The target, a sensor histidine kinase from Actinomycetes or possibly one domain of it, had the sequence: MADSGLDVTLTGEVPRDAGPAVQRAAYRTVQEALTNVRKHAPGSTVEVAFRRCGSAVEVTVANTVGLHPALGLPSARHGLIGLRERAEQLGGALSHGPTPDGGYLLHVRLPLHRAVHGP

The starting design, a minibinder of 63 residues, had the sequence: PFTFRFKSADAVLYYLKYPKIVENFSFKEIDELEEKLIKKNPKFKSPIREAFFFIKKAKRLRQ

This is the structural model for those sequences.
């Protein structure tokens, strides 16, 4: 089952000192984001970025407008609920929203080492 | 930081799971591994074979 027509640019990497749960959450973030883009914005361009910010990694997935806007679709929001829960369990956070050019931005921040205390 | 370009979501996800293969194997080495897998199991059609194909394409677009 080939996914043709999705152009993805990947920058950076999950830091190697991130714990296994953080590495998995980062992977799941990209997996869910790309699944949503593939279903709801075919033909769009996607940028995936990992950036270390202090003791955290930031995962950013942004897509341009495709054949159909990804914005506001129910199934995209359902997946984001699960991602947010996982990020918060690790002491992180998830934000998301439409971009001015009709695309969509997903941003997840994950502490590199699991916080012992919640919020 | 490295920037890579991919033409499918599956290739990106395979790279994120196995970055050492994409970064360290030449296209010739990937082709040889693929041939070995097919020869050992002529009905080899697992997602791994498809993912190797996408990794090979992604490595060509790395530059």
């Amino acid at each position: 089952m080939a996914d043709s027509g999705l152009d993805v640019t990947l920058t950076g990497e999950v830091p190697r000192d991130a714990g296994p749960a953080v590495q998995r959450a980062a992977y799941r973030t990209v997996q869910e984001a790309l699944t949503n883009v593939r279903k709801h914005a075919p033909g769009s361009t996607v940028e995936v970025a990992f950036r270390r910010c202090g003791s955290a990694v930031e995962v950013t997935v942004a897509n341009t407008v495709g054949l159909h806007p990804a914005l506001g679709l129910p199934s995209a929001r359902h997946g984001l609920i699960g991602l947010r829960e996982r990020a918060e369990q690790l002491g992180g956070a998830l934000s998301h929203g439409p971009t001015p050019d009709g695309g969509y931005l997903l941003h997840v921040r994950l502490p590199l080492h699991r916080a012992v205390h919640g919020p | 930081p490295f920037t890579f370009r991919f033409k499918s979501a599956d290739a990106v996800l395979y790279y994120l799971k196995y970055p050492k293969i994409v970064e360290n194997f030449s296209f010739k080495e990937i082709d040889e591994l693929e041939e070995k897998l097919i020869k050992k199991n002529p009905k080899f059609k697992s997602p791994i074979r498809e993912a190797f194909f996408f990794i090979k394409k992604a490595k060509r677009l790395r530059q």

The site comprised a target strand, running from Val8 to Thr11 between two loops, and a neighbouring helix bearing Tyr27, Val30, Gln31, Leu34 and Arg38. The binder paired with this strand and its flanking loops through backbone hydrogen bonds, while its first helix covered the largely hydrophobic surface alongside. However plausible, all structures and binding effects described here were predictions rather than measurements.

Each candidate was made by changing binder residues in the parent sequence, the best design up to that point, and was compared with it. Changes were carried forward only where stated.

The first candidate had leucine in place of Lys7, tyrosine in place of Ser8 and lysine in place of Ala9. The original residues had, respectively, formed a salt bridge with target Asp7, bonded to the backbone of target Leu6 and rested on target Leu34. The binder's predicted hold on the target was weaker, and no reliable pose emerged. A charge beside the hydrophobic Leu34 may have contributed.

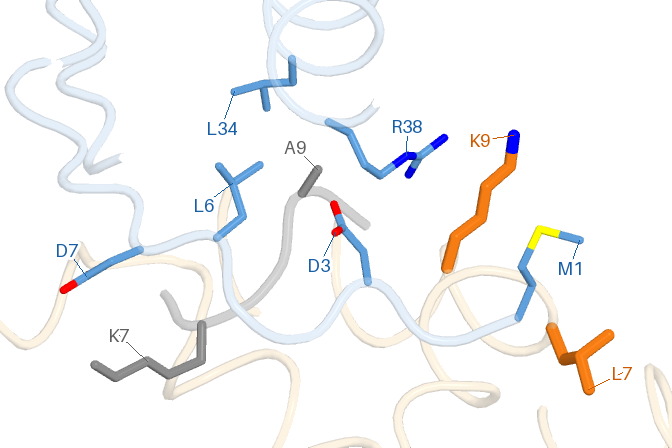
Lysine in place of Ala9 and leucine in place of Lys7, overlaid on the parent pose near target Leu6, Asp7 and Leu34, with old side chains gray, new ones orange and target residues blue. Here and below, any dashes link polar atoms that lie close in one sampled model; a bond that most other predictions lack is treated as absent in the text.

The second candidate put tyrosine in place of Leu13, which had lain against target Tyr27, Val30, Gln31 and Leu34, and valine in place of Pro47, which had no stable contact. In a word, the prediction was better, and by a wide margin, so both changes were kept. Tyr13 touched only target Gln31, while binder Glu23 now reached target Arg16. Val47 stayed off the interface, although removing a proline may have steadied its helix.

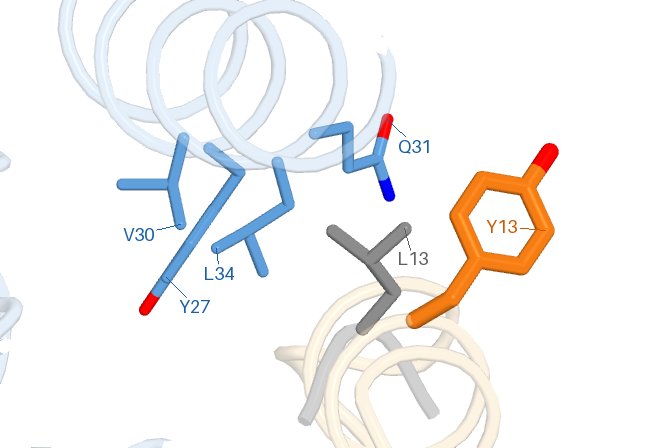
Tyrosine in place of Leu13, with target Tyr27, Val30, Gln31 and Leu34.

Next came tyrosine in place of Phe4, isoleucine in place of Pro19 and alanine in place of Glu23. Phe4 had paired with the backbone of target Leu10, Pro19 had grazed target Tyr27, and Glu23 had formed a salt bridge with target Arg16. The modelled candidate engaged the target far worse than the parent sequence did. The pairing survived and Ile19 settled against Tyr27, but the Arg16 bridge vanished, as did one between binder Arg5 and target Asp7. No single change could be blamed.

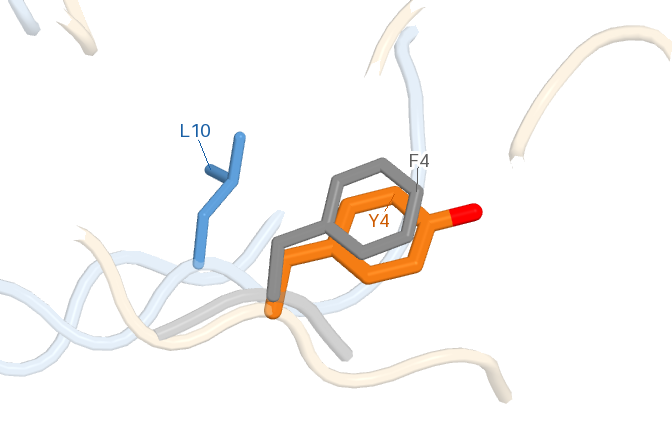
Tyrosine in place of Phe4, with target Leu10.

The fourth candidate had leucine in place of Tyr13, which had touched target Gln31, with proline in place of Ile21 and leucine in place of Asn41, both outside the interface. Its computed effect was to improve binding greatly, and it became the parent sequence. Leu13 regained target Tyr27, Val30 and Leu34, and binder Lys20 bonded to the backbone of target Arg16. Leucine probably fitted this helical surface better, suggesting that the earlier gain had owed more to Val47 than to tyrosine.

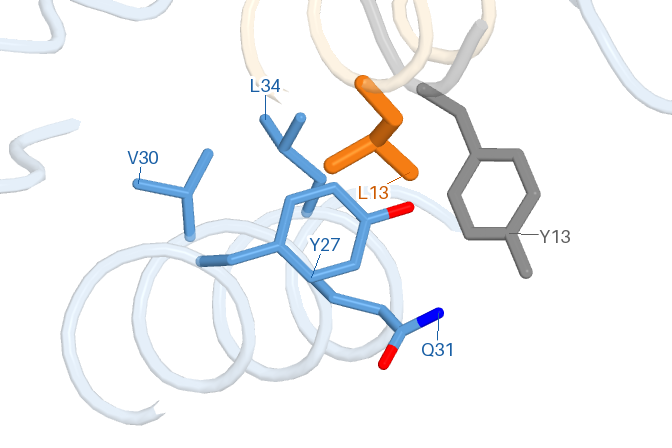
Leucine in place of Tyr13, with target Tyr27, Val30, Gln31 and Leu34.

Isoleucine in place of Leu13, which spanned the target helix, was then combined with tyrosine in place of Pro19, by now without a lasting contact. In the model, these changes left the binder far worse at binding, with no dependable pose. Isoleucine branches close to the backbone and may have fitted poorly, although the bulky tyrosine could equally have been responsible.

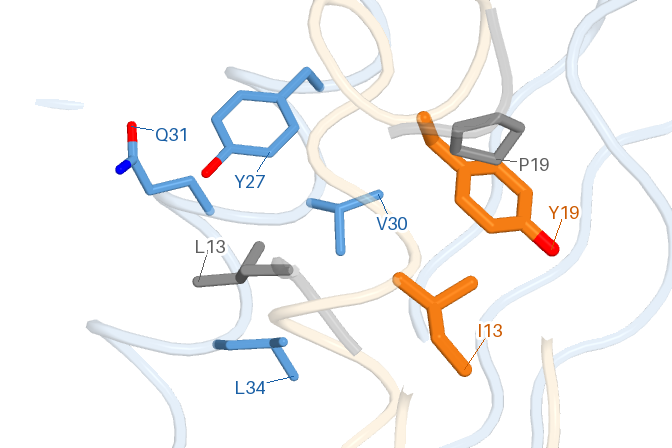
Isoleucine in place of Leu13 and tyrosine in place of Pro19, overlaid on the parent pose near target Tyr27, Val30, Gln31 and Leu34.

The sixth candidate carried leucine in place of Thr3, a hydrogen-bond partner of target Thr11, and histidine in place of Ser46, which lay clear of the target. It was predicted to be a worse binder than the parent sequence. Leu3 leaned on target Thr9, and binder Arg5 lost its bridge to target Asp7. Threonine's hydroxyl and its preference for strands probably suited this position better.

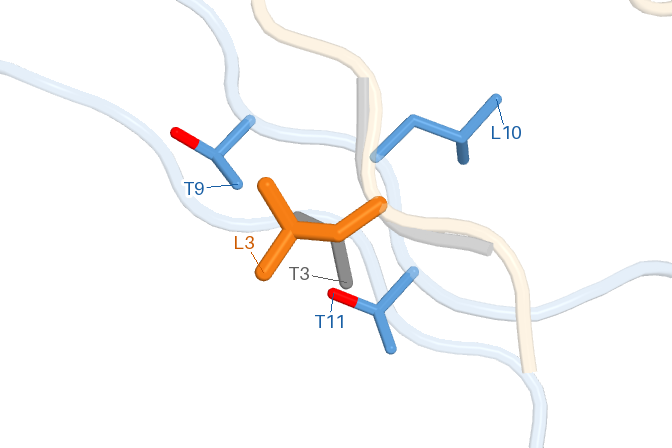
Leucine in place of Thr3, with target Thr9, Leu10 and Thr11.

Another candidate had asparagine in place of Arg5, the salt-bridge partner of target Asp7, and lysine in place of Phe44, which had brushed target Ala2. The binder's predicted hold was about the same. Asn5 formed a hydrogen bond with target Thr9, and Lys44 made no persistent contact. One polar interaction along the strand apparently compensated for another.

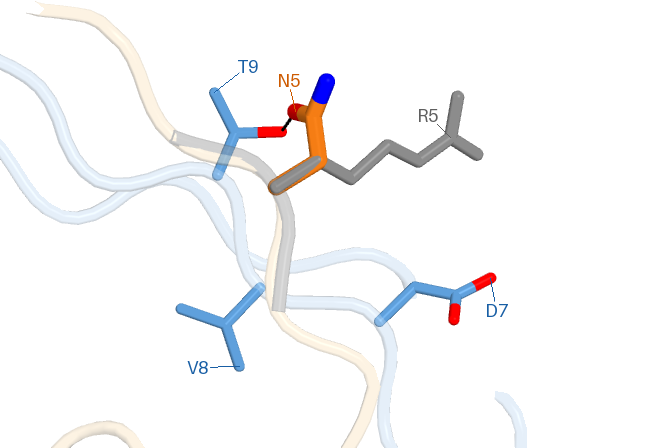
Asparagine in place of Arg5, with target Asp7, Val8 and Thr9.

The eighth candidate introduced tyrosine in place of Phe2, leucine in place of Arg5 and glutamine in place of Lys7. The old residues had, in that order, paired with target Gly12, bridged to target Asp7 and skimmed target Leu6. The prediction, in short, was much worse. The binder could not be placed with confidence, leaving the cause uncertain, though leucine offered no polar group to the target strand.

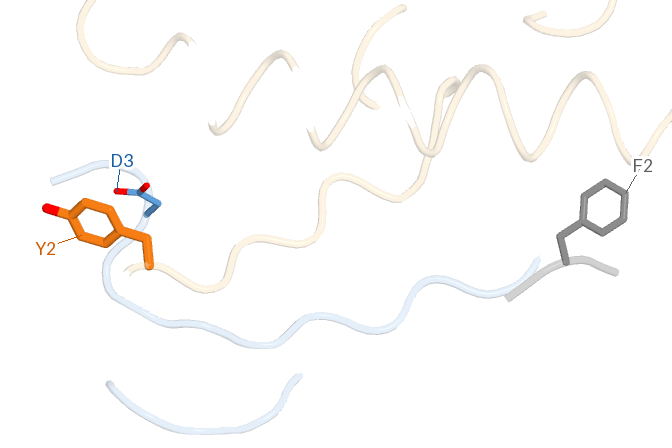
Tyrosine in place of Phe2, overlaid on the parent pose, with target Asp3.

Lysine in place of Arg5, the partner of target Asp7, was next joined by leucine in place of Ala9 and valine in place of Leu13, both of which had touched target Leu34. With these changes, the target was predicted to be engaged less well. Leu9 reached target Leu6, Val8, Leu34 and Arg38, but Val13 retained only target Gln31, and Lys5 scarcely met the strand. Added bulk at position 9 seemingly failed to offset the losses.

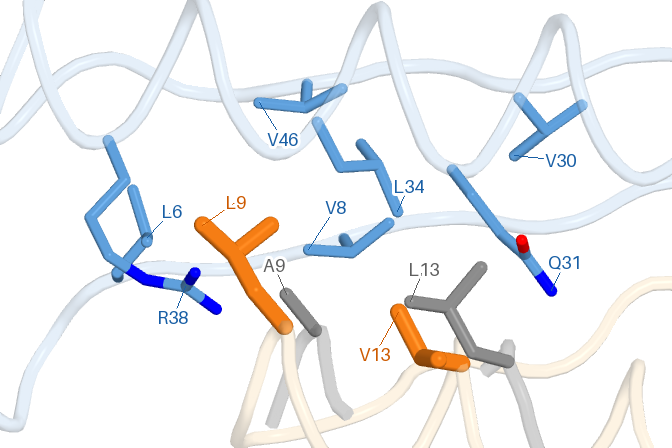
Leucine in place of Ala9 and valine in place of Leu13, with target Leu6, Val8, Gln31, Leu34 and Arg38.

The tenth candidate had alanine in place of Pro1, arginine in place of Phe4 and proline in place of Leu13, whose respective partners had been the target's Thr11, Leu10 and helix. Its effect was to reduce computed binding sharply. Arg4 kept the backbone pairing and bonded to target Gly12, but Ala1 made only glancing contact, Pro13 touched only target Tyr27, and binder Ala9 shifted from target Leu34 to Leu6. Proline may well have distorted the binder's first helix.

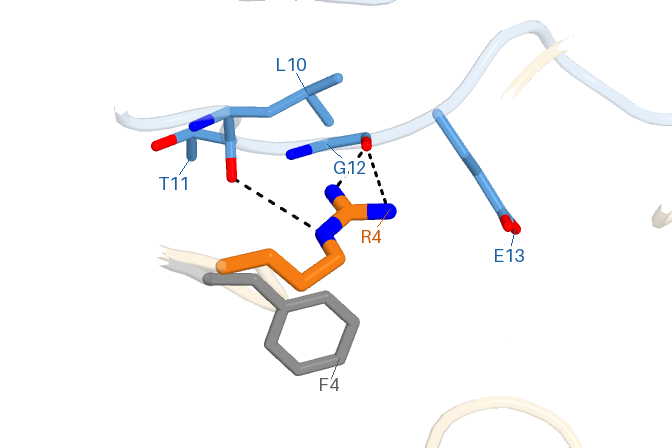
Arginine in place of Phe4, with target Leu10, Thr11, Gly12 and Glu13.

Glutamate in place of Lys17, then at the fringe of target Tyr27, was paired with lysine in place of Arg62, which had bridged to target Glu13 near the like charge of target Arg16. In the model, the binder appeared no better or worse. Glu17 remained marginal and Lys62 preserved the bridge, suggesting that either positive side chain could serve there.

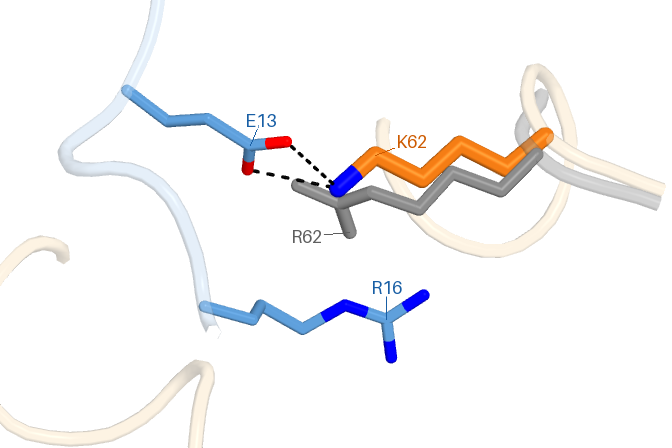
Lysine in place of Arg62, with target Glu13 and Arg16.

The twelfth candidate contained tyrosine in place of Pro1, isoleucine in place of Phe2 and phenylalanine in place of Val12. The first two positions had met target Thr11 and Gly12, and Val12 had sat against target Val8 and Leu34. It was a far worse predicted binder than the parent sequence. Tyr1 and Ile2 kept their partners and Phe12 added target Leu10, Val30 and Val48, but binder Ala9, Leu13 and Lys20 lost target Leu34, Val30 and Arg16, respectively. The large ring may have wedged the helices apart.

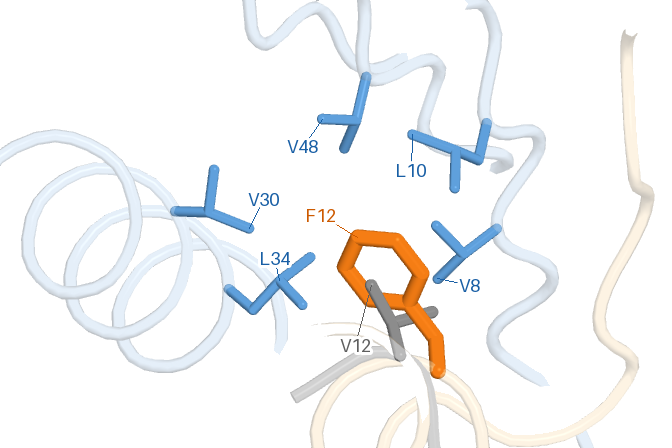
Phenylalanine in place of Val12, with target Val8, Leu10, Val30, Leu34 and Val48.

Valine in place of Phe6 was then tested with asparagine in place of Ala9. Phe6 had paired with target Val8 and covered target Leu10, while Ala9 had adjoined target Leu34. The binder's expected hold was far weaker, and its pose was unresolved. Losing aromatic cover and bringing a polar group against a hydrophobic surface were both plausible causes.

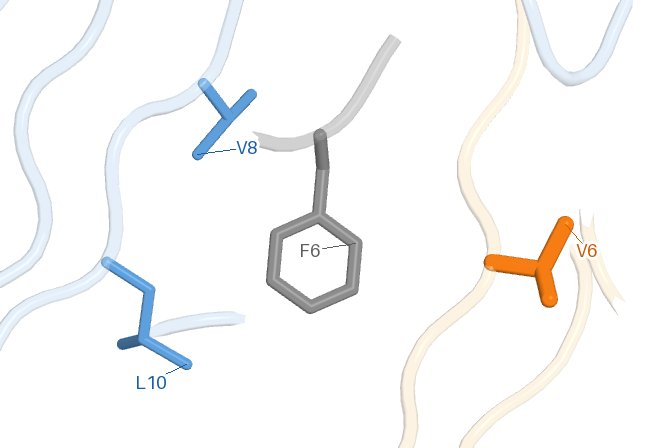
Valine in place of Phe6, overlaid on the parent pose, with target Val8 and Leu10.

The fourteenth candidate put glutamate in place of Thr3, which had bonded to target Thr11, with alanine in place of Lys57 and tyrosine in place of Ala58, neither previously in steady contact. The prediction could be summed up as worse. Tyr58 bonded to target Glu13 and binder Lys17 settled on target Tyr27, but Glu3 lay against target Thr9 and the bridge to target Asp7 disappeared. The loss of threonine may again have outweighed the gains.

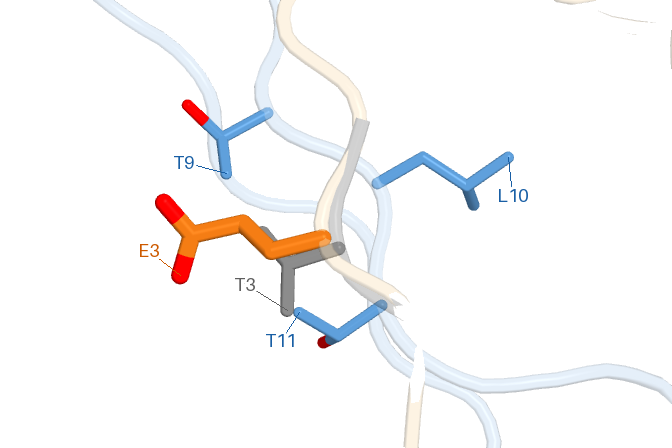
Glutamate in place of Thr3, with target Thr9, Leu10 and Thr11.

Next were glutamine in place of Ala9, beside target Leu34, and tryptophan in place of Glu23, the charged partner of target Arg16. Modelled engagement of the target was poorer than with the parent sequence. Gln9 kept Leu34 and bonded to target Arg38, while Trp23 lay on Arg16 without a salt bridge and binder Lys20 lost its bond there. Position 9 possibly favoured a small residue, although its effect was not isolated.

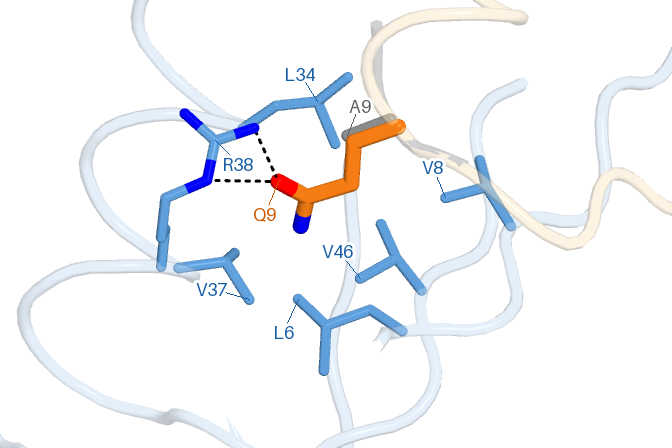
Glutamine in place of Ala9, with target Leu6, Val8, Leu34 and Arg38.

The sixteenth candidate had lysine in place of Thr3, isoleucine in place of Phe4 and asparagine in place of Ser8. Thr3 and Phe4 had bonded to target Thr11 and Leu10, and Ser8 had lightly touched target Asp3 and Leu6. Together the changes reduced predicted binding. Ile4 stayed paired, Lys3 met target Thr9 and Asn8 had no stable partner. Binder Ala9 and Val12 lost target Leu34, and binder Leu16 lost target Tyr27, suggesting that the binder's helix had shifted.

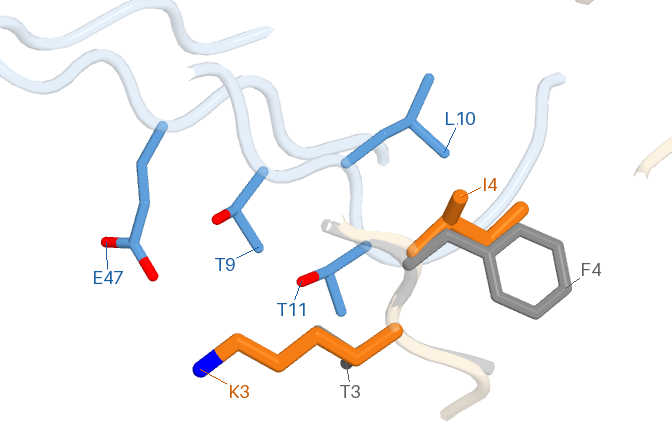
Lysine in place of Thr3 and isoleucine in place of Phe4, with target Thr9, Leu10 and Thr11.

A further candidate combined isoleucine in place of Pro21, alanine in place of Glu23 and lysine in place of Phe44. Of these, only Glu23 had made a substantial contact, with target Arg16. In the model, binding appeared essentially unaltered. None of the new residues held the target, and binder Lys20 also released Arg16, so contact with that arginine seemed dispensable.

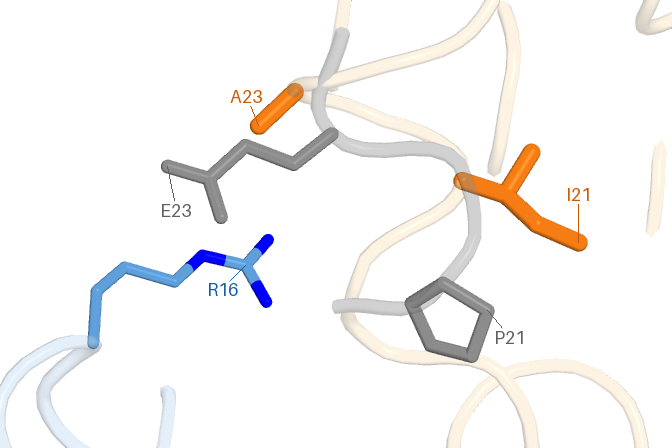
Alanine in place of Glu23 and isoleucine in place of Pro21, with target Arg16.

The eighteenth candidate had asparagine in place of Arg5, which had bridged to target Asp7, with phenylalanine in place of Tyr14 and isoleucine in place of Pro21, both off the interface. It was a better predicted binder and became the parent sequence. Asn5 bonded to target Thr9, binder Leu16 gained target Leu10 and binder Lys17 gained target Tyr27, although the backbone bond to target Arg16 was lost. Because Asn5 and Ile21 had each appeared in neutral candidates, Phe14 may have helped seat the helix, but it was never tested alone.

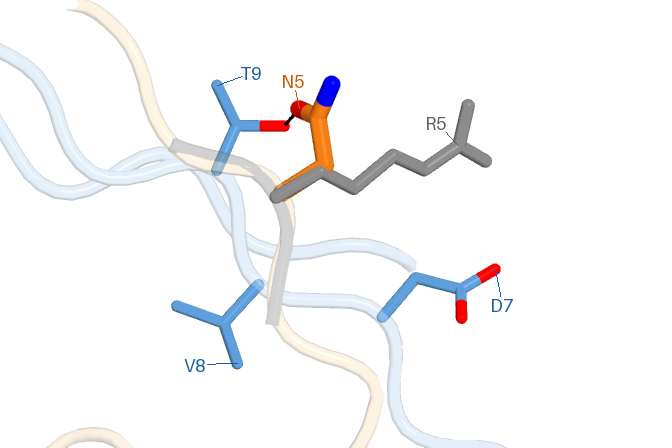
Asparagine in place of Arg5, with target Asp7, Val8 and Thr9.

The nineteenth candidate carried lysine in place of Thr3, the partner of target Thr11, and glutamate in place of Lys17, now resting on target Tyr27. The binder's computed hold was weaker. Lys3 lay against target Thr9, Glu17 hardly reached Tyr27, and binder Leu16 lost target Leu10. Since Glu17 had been tolerated earlier, the missing threonine was the likelier cause.

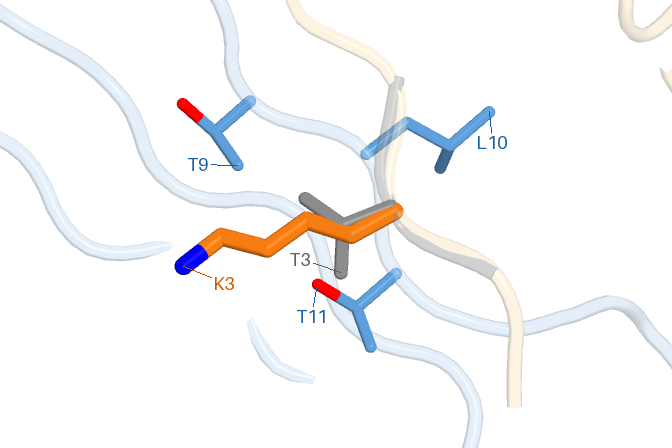
Lysine in place of Thr3, with target Thr9, Leu10 and Thr11.

The best design overall was the eighteenth candidate, which had a confidently modelled interface and was predicted to bind far better than the starting design. It differed from the start by Asn5, Phe14, Leu41 and Val47, and its sequence was: PFTFNFKSADAVLFYLKYPKIVENFSFKEIDELEEKLIKKLPKFKSVIREAFFFIKKAKRLRQ

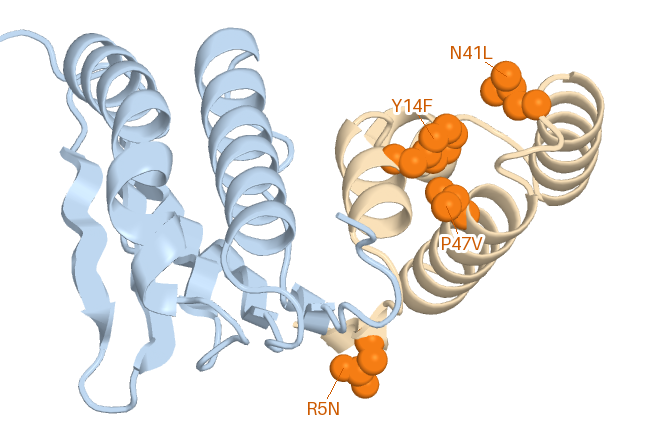
The final complex, with the target pale blue, the binder pale orange and side chains differing from the start as orange spheres.

Taken together, the predictions favoured a binder that paired its backbone with target Gly12, Leu10 and Val8, here through Phe2, Phe4 and Phe6. Between these phenylalanines they favoured polar side chains, namely threonine at position 3 for target Thr11, and asparagine or arginine at position 5 for target Thr9 or Asp7. On the binder's helix, a small Ala9, a compact Val12 and leucines at positions 13 and 16 suited the hydrophobic surface around target Tyr27, Val30 and Leu34. Binder Asp10 bridged to target Arg38 and binder Tyr15 covered target Leu10, although these, like Leu16, were never varied.

Candidates were predicted to fare worse when they replaced Thr3 or those phenylalanines, enlarged positions 9 or 12, or put isoleucine, valine or proline at position 13, though every such change came with others. Additional contacts did not reliably help, and the peripheral charges at binder positions 23 and 62 tolerated some change. Of the retained changes, only Asn5 steadily touched the target, so direct contacts did not fully explain the improvement. The predictions thus favoured keeping a closely fitted strand and helix while refining the residues that probably supported them.